Side-chain requirements of an antibody interface on a HEPN domain

A methionine in the first helix of the HEPN domain-containing protein from Nostocales lay in the largely helical site addressed here with an antibody Fv. All structures and binding effects that follow were computed, and none was measured.

Target sequence: MEDYQAAFMERHTDTETLNPIRKIGAMHFGGVTIECLLKAIICNTLPGVTSQNLRTHSYAELLKQHNKLKSKIDNFSEVRKWLDQVENPMGQHFIDMRYSGIEPDELNYKRWLHAYQSIKSWLLRQATQL

Starting Fv: VH: EVQLVESGGGLVQPGGSLRLSCAASGFTFKKDIMSWVRQAPGKGLEWVSVIFTEVDSLYADSVKGRFTISRHNSKNTLYLQMNSLRAEDTAVYYCARQIRNYMVWGQGTTVTVSS VL: DIVMTQSPSFLSASVGDRVTITCRASQGIKNSRAWYQQKPGKAPKLLIYATHKLASGVPSRFSGSGSGTEFTLTISSLQPEDFATYYCQQVFFFPGPTFGQGTKLEIK

In silico complex, binder last:
């Protein structure tokens, strides 16, 4: 059984270790961090969902499993923007950043970092309300 | 062997402040979710706060805005800053390591809020 | 929010008795379930984790079971050292750890 809570903590630590020096790696692992957080929320709050349902890197596919969380995100355009930015840094999916050698510029990285920190904090708060 | 040792409890007047510390050893502190749990005299266990990362934490409504949980991963230490203390905050405060399936507890430190 | 409700809140029993303590969660969950024993002036001690697994050093007279919203702690033959307060817990960080209100087990 996957331990998405532990995975979230490990990937958060990886992201913080890489930020701000290793920006490509930070964007990749930041995306994985939010993926693990979504999976942890879904598994904790929906008793019928297993890791088999969650074998994806797509945030949209994960959110299809949790109508209440999806609705909360869809009702707030800023939250949706944060989530989209974290899923697709620099115009490509975060998982594909592992194949990239193209560094983000400082402005794009700062926008990504703000989105990452904001969506992480928002999701942790929502977990107490689901 | 895992050990959690709380300190910083004591007698304090209402409106006062205390800072609790929890020294951790015997495990990789930075990877674990850490919590504070309290128990008022003759009462059950009440979750106070949880910290996931050095910047991400959650609080029970009864302490939100007054208490701050923090951790210093290089010192293997968990903290609870308690401000604007009230009589109902009187309790034994336990530091706890949250493992996916259960919690490992320290021995507690007593906070008494009394005139 | 998940609310954990224990029953009974108080239990009086004799050495040698079989007792069962029940915990109900307000929502069905597949998450880890734990039981703790607490004696006066001491920290809670882990008895059962992952619904049914005995913690190290816990006697085999303790057992746990359950599914869905309900899980139980059973002591098959009470010993003098088993008189304590027992707490159930669901262990996840979302929405943080939740505890049952406790069951005080006293000698008759």
């Amino acid at each position: 059984m996957e331990d998405y809570q532990a995975a979230f903590m490990e990937r958060h630590t990886d992201t913080e270790t890489l930020n701000p020096i290793r920006k490509i790696g930070a964007m990749h692992f930041g995306g994985v961090t939010i993926e693990c957080l979504l999976k942890a929320i879904i598994c904790n709050t929906l008793p019928g969902v297993t890791s088999q349902n969650l074998r994806t890197h797509s945030y949209a596919e994960l959110l299809k499993q949790h109508n209440k969380l999806k609705s909360k995100i869809d009702n707030f355009s800023e939250v949706r923007k944060w989530l989209d930015q974290v899923e697709n840094p620099m115009g490509q999916h975060f998982i594909d950043m592992r194949y990239s050698g193209i560094e983000p510029d400082e402005l794009n990285y700062k926008r990504w970092l703000h989105a990452y920190q904001s969506i992480k904090s928002w999701l942790l708060r929502q977990a107490t309300q689901l | 062997e895992v050990q959690l040792v709380e300190s910083g409890g004591g007698l304090v007047q209402p409106g006062g402040s205390l800072r609790l510390s929890c020294a951790a050893s015997g495990f990789t502190f930075k990877k674990d979710i850490m919590s504070w749990v309290r128990q008022a005299p003759g009462k059950g266990l009440e979750w106070v706060s949880v910290i996931f990362t050095e910047v991400d934490s959650l609080y029970a409504d009864s302490v939100k805005g007054r208490f701050t949980i923090s951790r210093h991963n290089s010192k293997n230490t968990l903290y609870l800053q308690m401000n604007s203390l009230r009589a109902e905050d009187t309790a034994v405060y336990y530091c706890a390591r949250q493992i996916r399936n259960y919690m490992v507890w320290g021995q507690g430190t007593t906070v008494t809020v009394s005139s | 929010d998940i609310v954990m409700t224990q029953s009974p809140s108080f239990l009086s029993a004799s050495v040698g008795d079989r007792v069962t303590i029940t915990c109900r969660a307000s929502q069905g969950i597949k998450n880890s379930r734990a039981w703790y024993q607490q004696k006066p002036g001491k920290a809670p001690k882990l008895l059962i984790y992952a619904t049914h697994k005995l913690a190290s050093g816990v006697p085999s007279r303790f057992s746990g079971s359950g599914s869905g919203t309900e899980f139980t702690l059973t002591i098959s033959s009470l010993q003098p050292e088993d008189f304590a307060t027992y707490y159930c817990q669901q262990v996840f960080f979302f929405p943080g750890p939740t505890f049952g209100q406790g069951t005080k087990l006293e000698i008759k």

Numbering is sequential along each chain. Antibody residues are marked heavy or light, and unmarked residues belong to the target. Initially, heavy Ile33 rested on that methionine, Met9, while heavy Phe52 lay against Phe8 and Leu124, and heavy Asp56 paired with Lys120. Light Phe92, Phe93 and Phe94 spanned a surface running from Gln5 to Ala127. Each candidate was compared with its parent, the best design up to that point.

1. Light Phe94Ser was predicted to impair binding. In CDR-L3, the phenylalanine had covered Leu37, Leu124 and Ala127 and made a backbone hydrogen bond to Asn44. With serine, the complex could not be modelled reliably, perhaps because a small polar side chain left this hydrophobic patch unfilled.

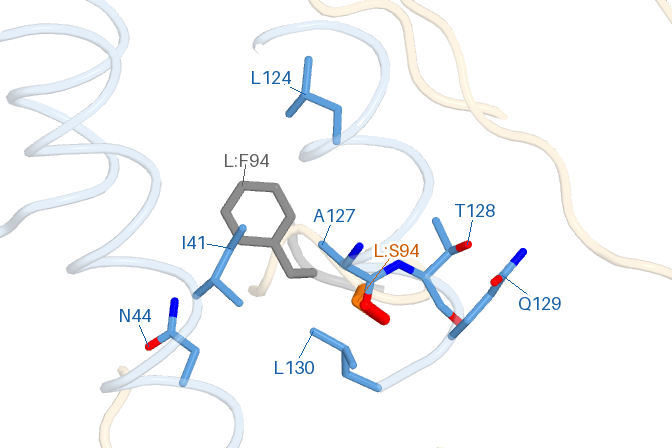
Light Phe94Ser near Asn44, Leu124 and Ala127, with the old side chain gray, the new one orange and target residues blue. Throughout, dashed lines are the polar contacts of just the one model drawn; only those that persist from model to model count as bonds in the text.

2. Heavy Lys31Ala/Phe52Tyr was predicted to improve binding and became the parent. In CDR-H1, heavy Lys31 had lacked a stable partner, whereas alanine lay against Glu16 and Thr17 and hydrogen-bonded to Thr13 through its backbone. The CDR-H2 tyrosine preserved the packing on Phe8 and Leu124 and added a bond from its backbone to His12. Heavy Lys30 also reached the main chain of Glu16 and Asn19. Closer seating of the loops may explain the gain, though neither substitution was tested alone.

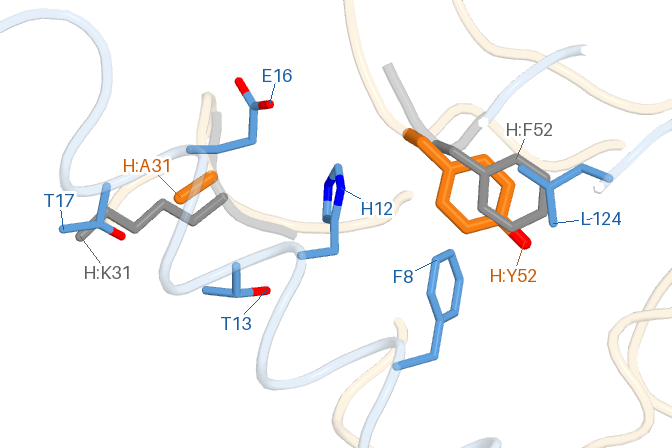
Heavy Lys31Ala/Phe52Tyr beside Phe8, His12, Thr13, Glu16 and Leu124, with the old binder laid onto the new pose.

3. For heavy Ile33Val/Arg100Pro, the prediction was a large impairment of binding. The shorter valine kept Met9 but lost His12. In CDR-H3, proline touched Ala6, Met9 and Glu10 but could not replace the arginine's salt bridge to Glu10. Either loss could have contributed.

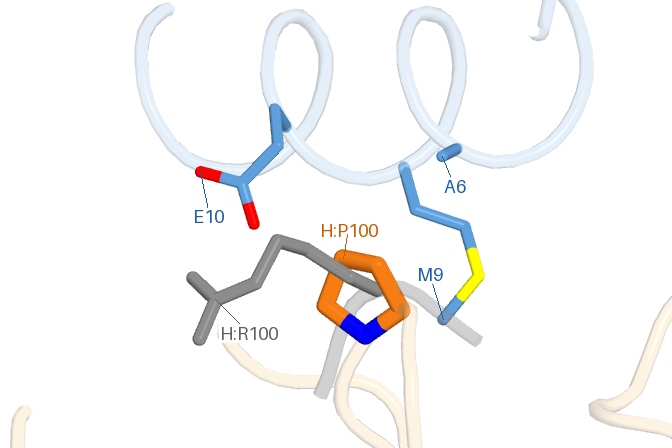
Heavy Arg100Pro with Ala6, Met9 and Glu10.

4. Heavy Leu58Asn was predicted to impair binding. Leucine had packed against Leu124 and Arg125 from CDR-H2, while asparagine met only Thr128, suggesting that a nonpolar side chain suited this helix face better. The hydrogen bonds of heavy Lys30 and Ala31 also disappeared.

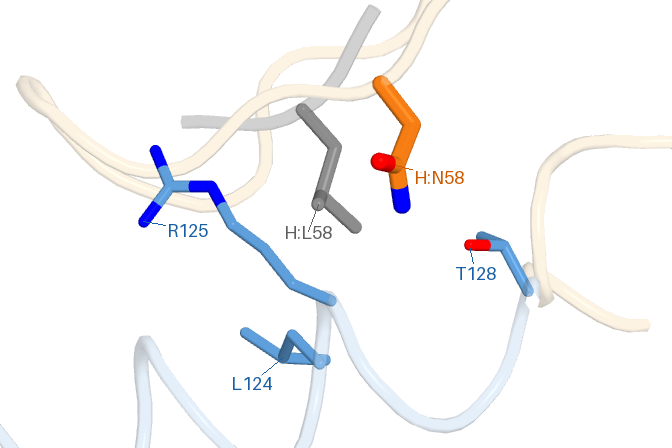
Heavy Leu58Asn with Leu124, Arg125 and Thr128.

5. Combining heavy Phe29Leu with light Ser32Tyr was predicted to impair binding severely. Neither residue at heavy 29 engaged the target consistently. In CDR-L1, serine had only grazed Asp3, whereas tyrosine packed on Asp3 and Gln5 and bonded to the Gln5 backbone. Several contacts elsewhere lapsed, including heavy Arg100's packing on Glu10, but these changes did not readily explain so large an effect.

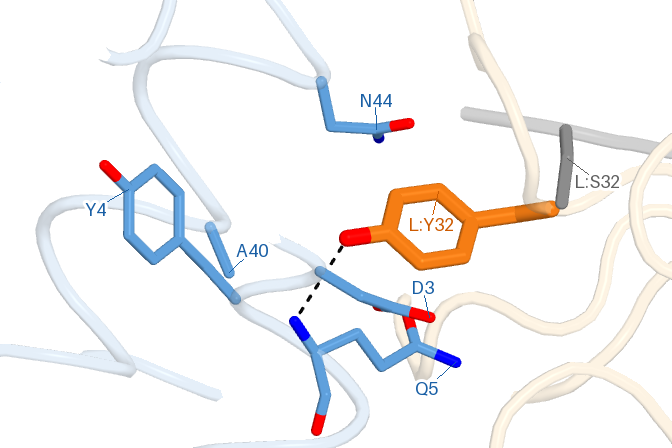
Light Ser32Tyr near Asp3 and Gln5, with the old binder laid onto the new pose.

6. Light Pro95Gln was expected to impair binding. Proline had rested on Thr128, and glutamine found no lasting partner. Light Val91 also left Met9, and light Phe94 left Leu37, so the rigid proline may have held CDR-L3 in shape.

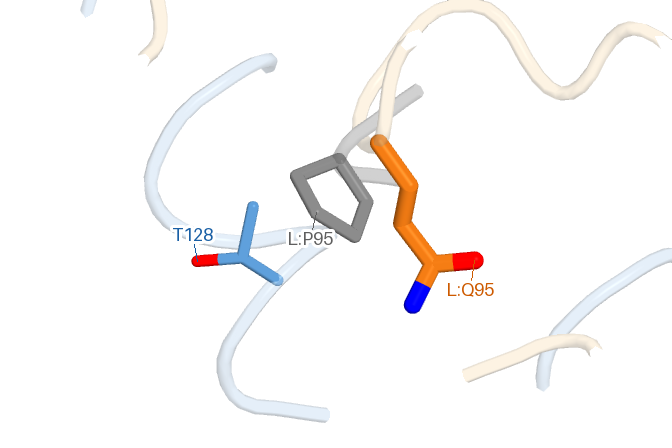
Light Pro95Gln beside Thr128.

7. With heavy Val55Tyr/Asp56Tyr, binding was predicted to be impaired. The first tyrosine lost valine's marginal contact with Gln117. The second packed on Leu124 and Arg125 and hydrogen-bonded to Thr128, but gave up the aspartate's salt bridge to Lys120 and bond to Ser121. The added aromatic surface apparently did not compensate.

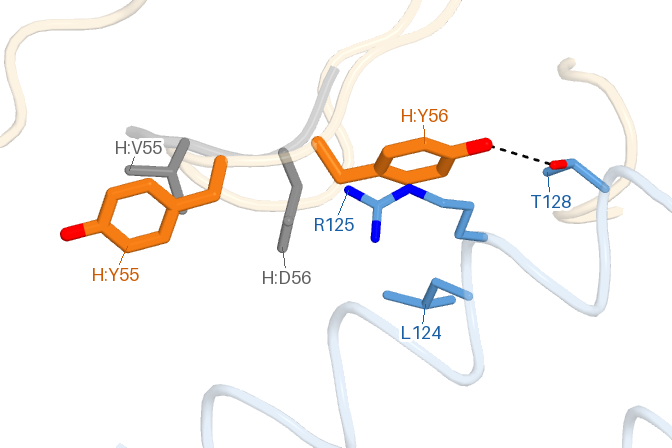
Heavy Val55Tyr/Asp56Tyr near Leu124, Arg125 and Thr128, with the old binder laid onto the new pose.

8. Heavy Arg100Asn with light Phe94Gln was predicted to impair binding greatly. Asparagine lost the Glu10 salt bridge and only brushed Asp3, Gln5 and Ala6. Glutamine withdrew from Leu37, Ile41, Leu124 and Ala127, scarcely reaching Thr128. The Fv shifted on the target, plausibly because a charged and a hydrophobic anchor had been removed together.

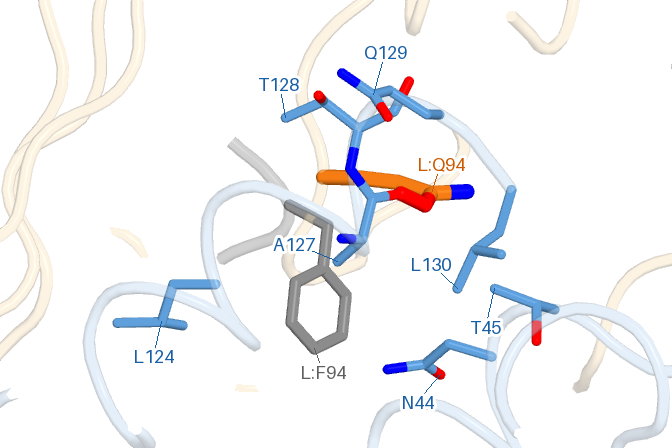
Light Phe94Gln near Leu124, Ala127 and Thr128.

9. Heavy Arg100Glu with light Lys30Phe brought a large predicted impairment. The glutamate placed a negative charge beside Glu10, probably turning attraction into repulsion. In CDR-L1, phenylalanine kept the lysine's contact with Met1 but could not reproduce its hydrogen bond to the Val49 backbone. Their separate costs were unresolved.

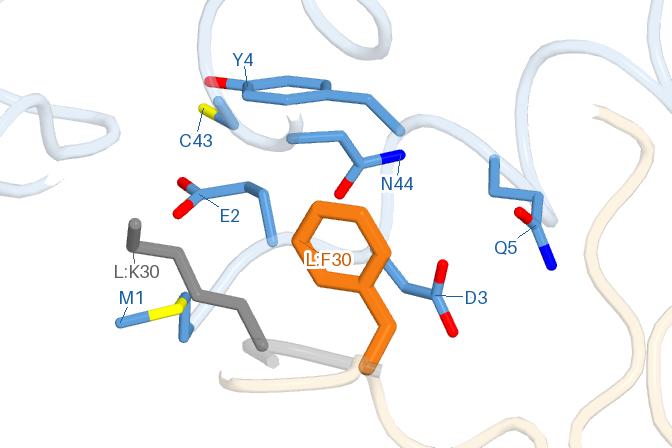
Light Lys30Phe near Met1, Glu2 and Asp3.

10. Heavy Asn101Tyr was predicted to improve binding and was carried forward. Asparagine had hardly reached Asp3 from CDR-H3, whereas tyrosine hydrogen-bonded to it and packed against both Asp3 and Ala6. The longer, aromatic side chain appeared to bridge a gap without displacing existing contacts.

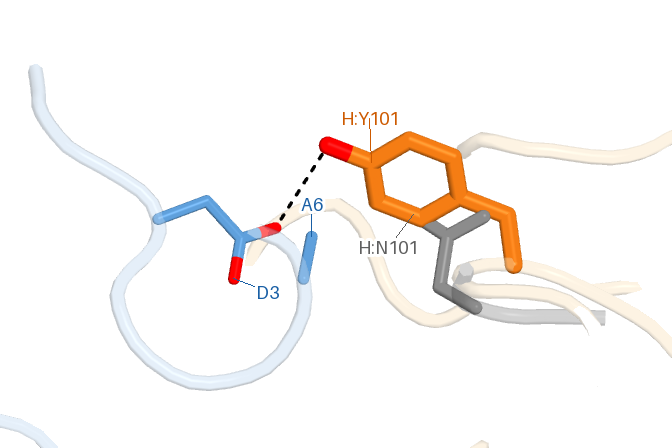
Heavy Asn101Tyr with Asp3 and Ala6.

11. Heavy Thr53Asp was predicted to impair binding. Threonine had packed on Glu16 from CDR-H2. Aspartate formed a salt bridge with Lys120 but brought like charge close to Glu16, and heavy Val55 lost Gln117. Since heavy Asp56 already paired with Lys120 in the parent, a second carboxylate may have added more repulsion than attraction.

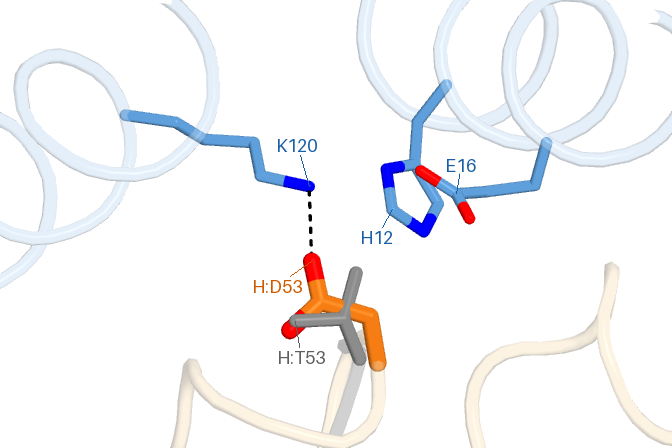
Heavy Thr53Asp with His12, Glu16 and Lys120.

12. Light Phe92Leu/Phe94Arg was computed to impair binding. Leucine retained Gln5 but lost Asn44. Arginine bonded to the backbones of Asn44 and Leu130, replacing phenylalanine's packing on Leu37, Ala40, Asn44 and Ala127. Polar bonds seemed a poor exchange for nonpolar cover, although the leucine may have shared responsibility.

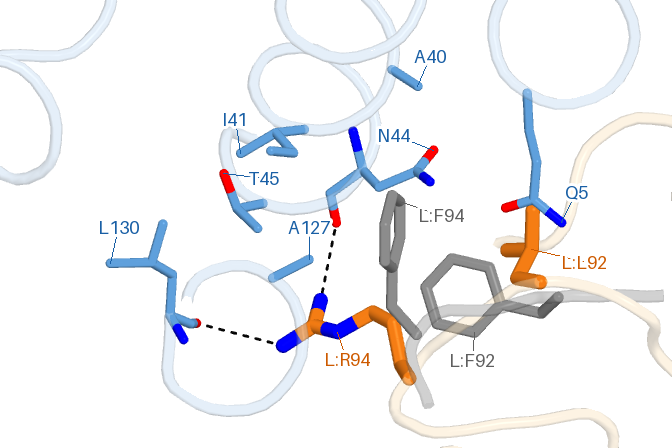
Light Phe92Leu/Phe94Arg near Gln5, Ala40, Asn44, Ala127 and Leu130.

13. Heavy Ile33Glu/Asp56Trp was predicted to impair binding sharply. No dependable pose emerged, so new contacts could not be assigned. A charge had replaced the isoleucine covering Met9 and His12, and a bulky ring had replaced the aspartate engaging Lys120 and Ser121. Either might have disrupted the fit.

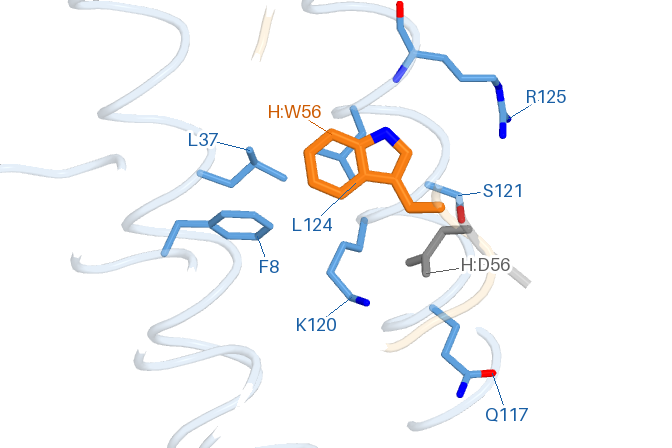
Heavy Asp56Trp near Lys120, Ser121 and Leu124, with the variant laid onto the earlier design's pose.

14. The single substitution heavy Asp56Arg was predicted to impair binding markedly. It too left the pose uncertain. Where aspartate had paired with Lys120 and bonded to Ser121, a long cationic side chain was probably both crowded and repelled by Lys120 and Arg125.

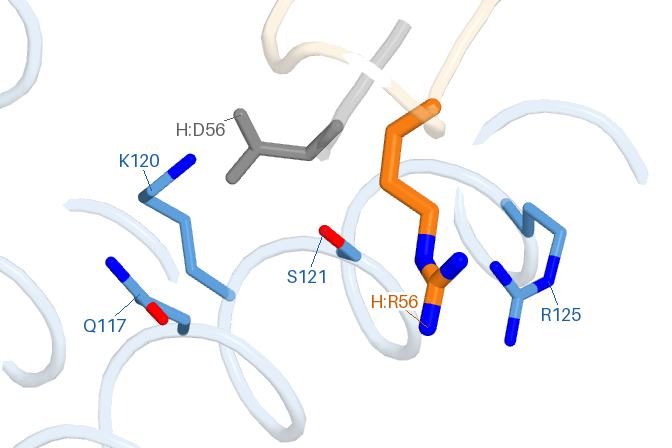
Heavy Asp56Arg near Lys120, Ser121 and Arg125.

15. Heavy Thr53Asp/Asp56Ser was predicted to improve binding and became the parent. Heavy Asp53 took over the Lys120 salt bridge, although it remained close to Glu16, and serine kept the packing on Ser121 without the former hydrogen bond. This design differed from candidate 11 only by the serine, suggesting that Lys120 was better served by one carboxylate than by two. Serine was never tested without heavy Asp53.

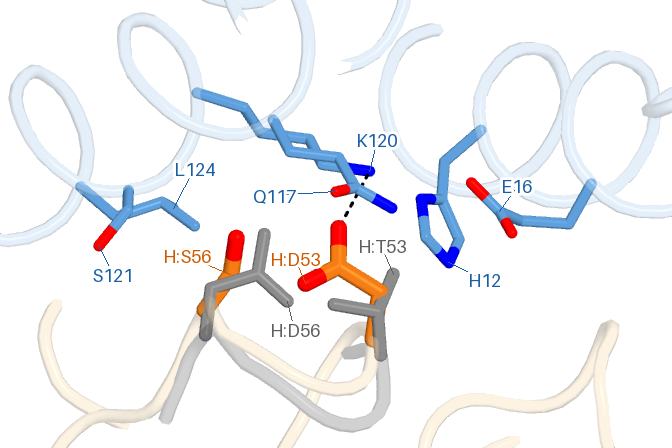
Heavy Thr53Asp/Asp56Ser with Glu16, Lys120 and Ser121.

16. Heavy Arg100Phe was predicted to impair binding substantially. The ring packed on Met9 and Glu10 but lost Ala6 and the salt bridge, and the hydrogen bonds of heavy Lys30 and Ala31 also lapsed. New contacts elsewhere, including heavy Tyr52 with Thr128, did not compensate. This isolated substitution suggested that bulk could not replace the arginine's charge.

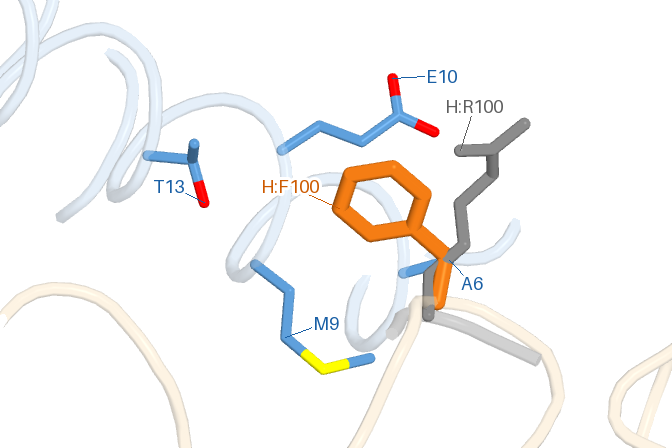
Heavy Arg100Phe with Ala6, Met9 and Glu10.

Candidate 15 was the best design overall, with a confidently modelled interface and predicted binding far better than at the start. It carried heavy Lys31Ala/Phe52Tyr/Thr53Asp/Asp56Ser/Asn101Tyr and an unchanged light chain.

Final Fv: VH: EVQLVESGGGLVQPGGSLRLSCAASGFTFKADIMSWVRQAPGKGLEWVSVIYDEVSSLYADSVKGRFTISRHNSKNTLYLQMNSLRAEDTAVYYCARQIRYYMVWGQGTTVTVSS VL: DIVMTQSPSFLSASVGDRVTITCRASQGIKNSRAWYQQKPGKAPKLLIYATHKLASGVPSRFSGSGSGTEFTLTISSLQPEDFATYYCQQVFFFPGPTFGQGTKLEIK

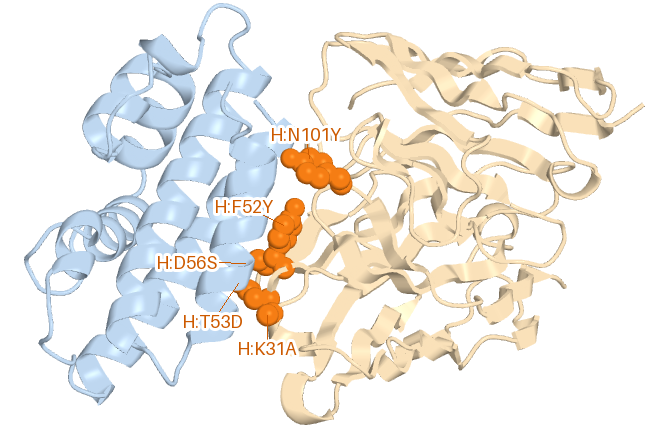
The final complex, with the target pale blue, the binder pale orange and side chains that differ from the start as orange spheres.

The predictions favored nonpolar cover of the helical surface: light Phe94 on Leu37, Leu124 and Ala127, light Pro95 on Thr128, and heavy Leu58 on Leu124 and Arg125. Heavy Ile33 on Met9 and His12, and light Phe92 on Gln5 and Met9, completed this cover, although they were varied only in pairs. Alanine at heavy 31 and tyrosine at heavy 52 were favored jointly. So was tyrosine at heavy 101 on its own, which packed on Ala6 in the final model but no longer bonded to Asp3.

Among charged groups, the predictions favored arginine at heavy 100 opposite Glu10, and a single CDR-H2 carboxylate for Lys120, best placed at heavy 53 with a small serine at heavy 56. They argued against polar replacements at light 94, light 95 or heavy 58, bulk or positive charge at heavy 56, aspartates at both heavy 53 and 56, and loss of the Glu10 salt bridge.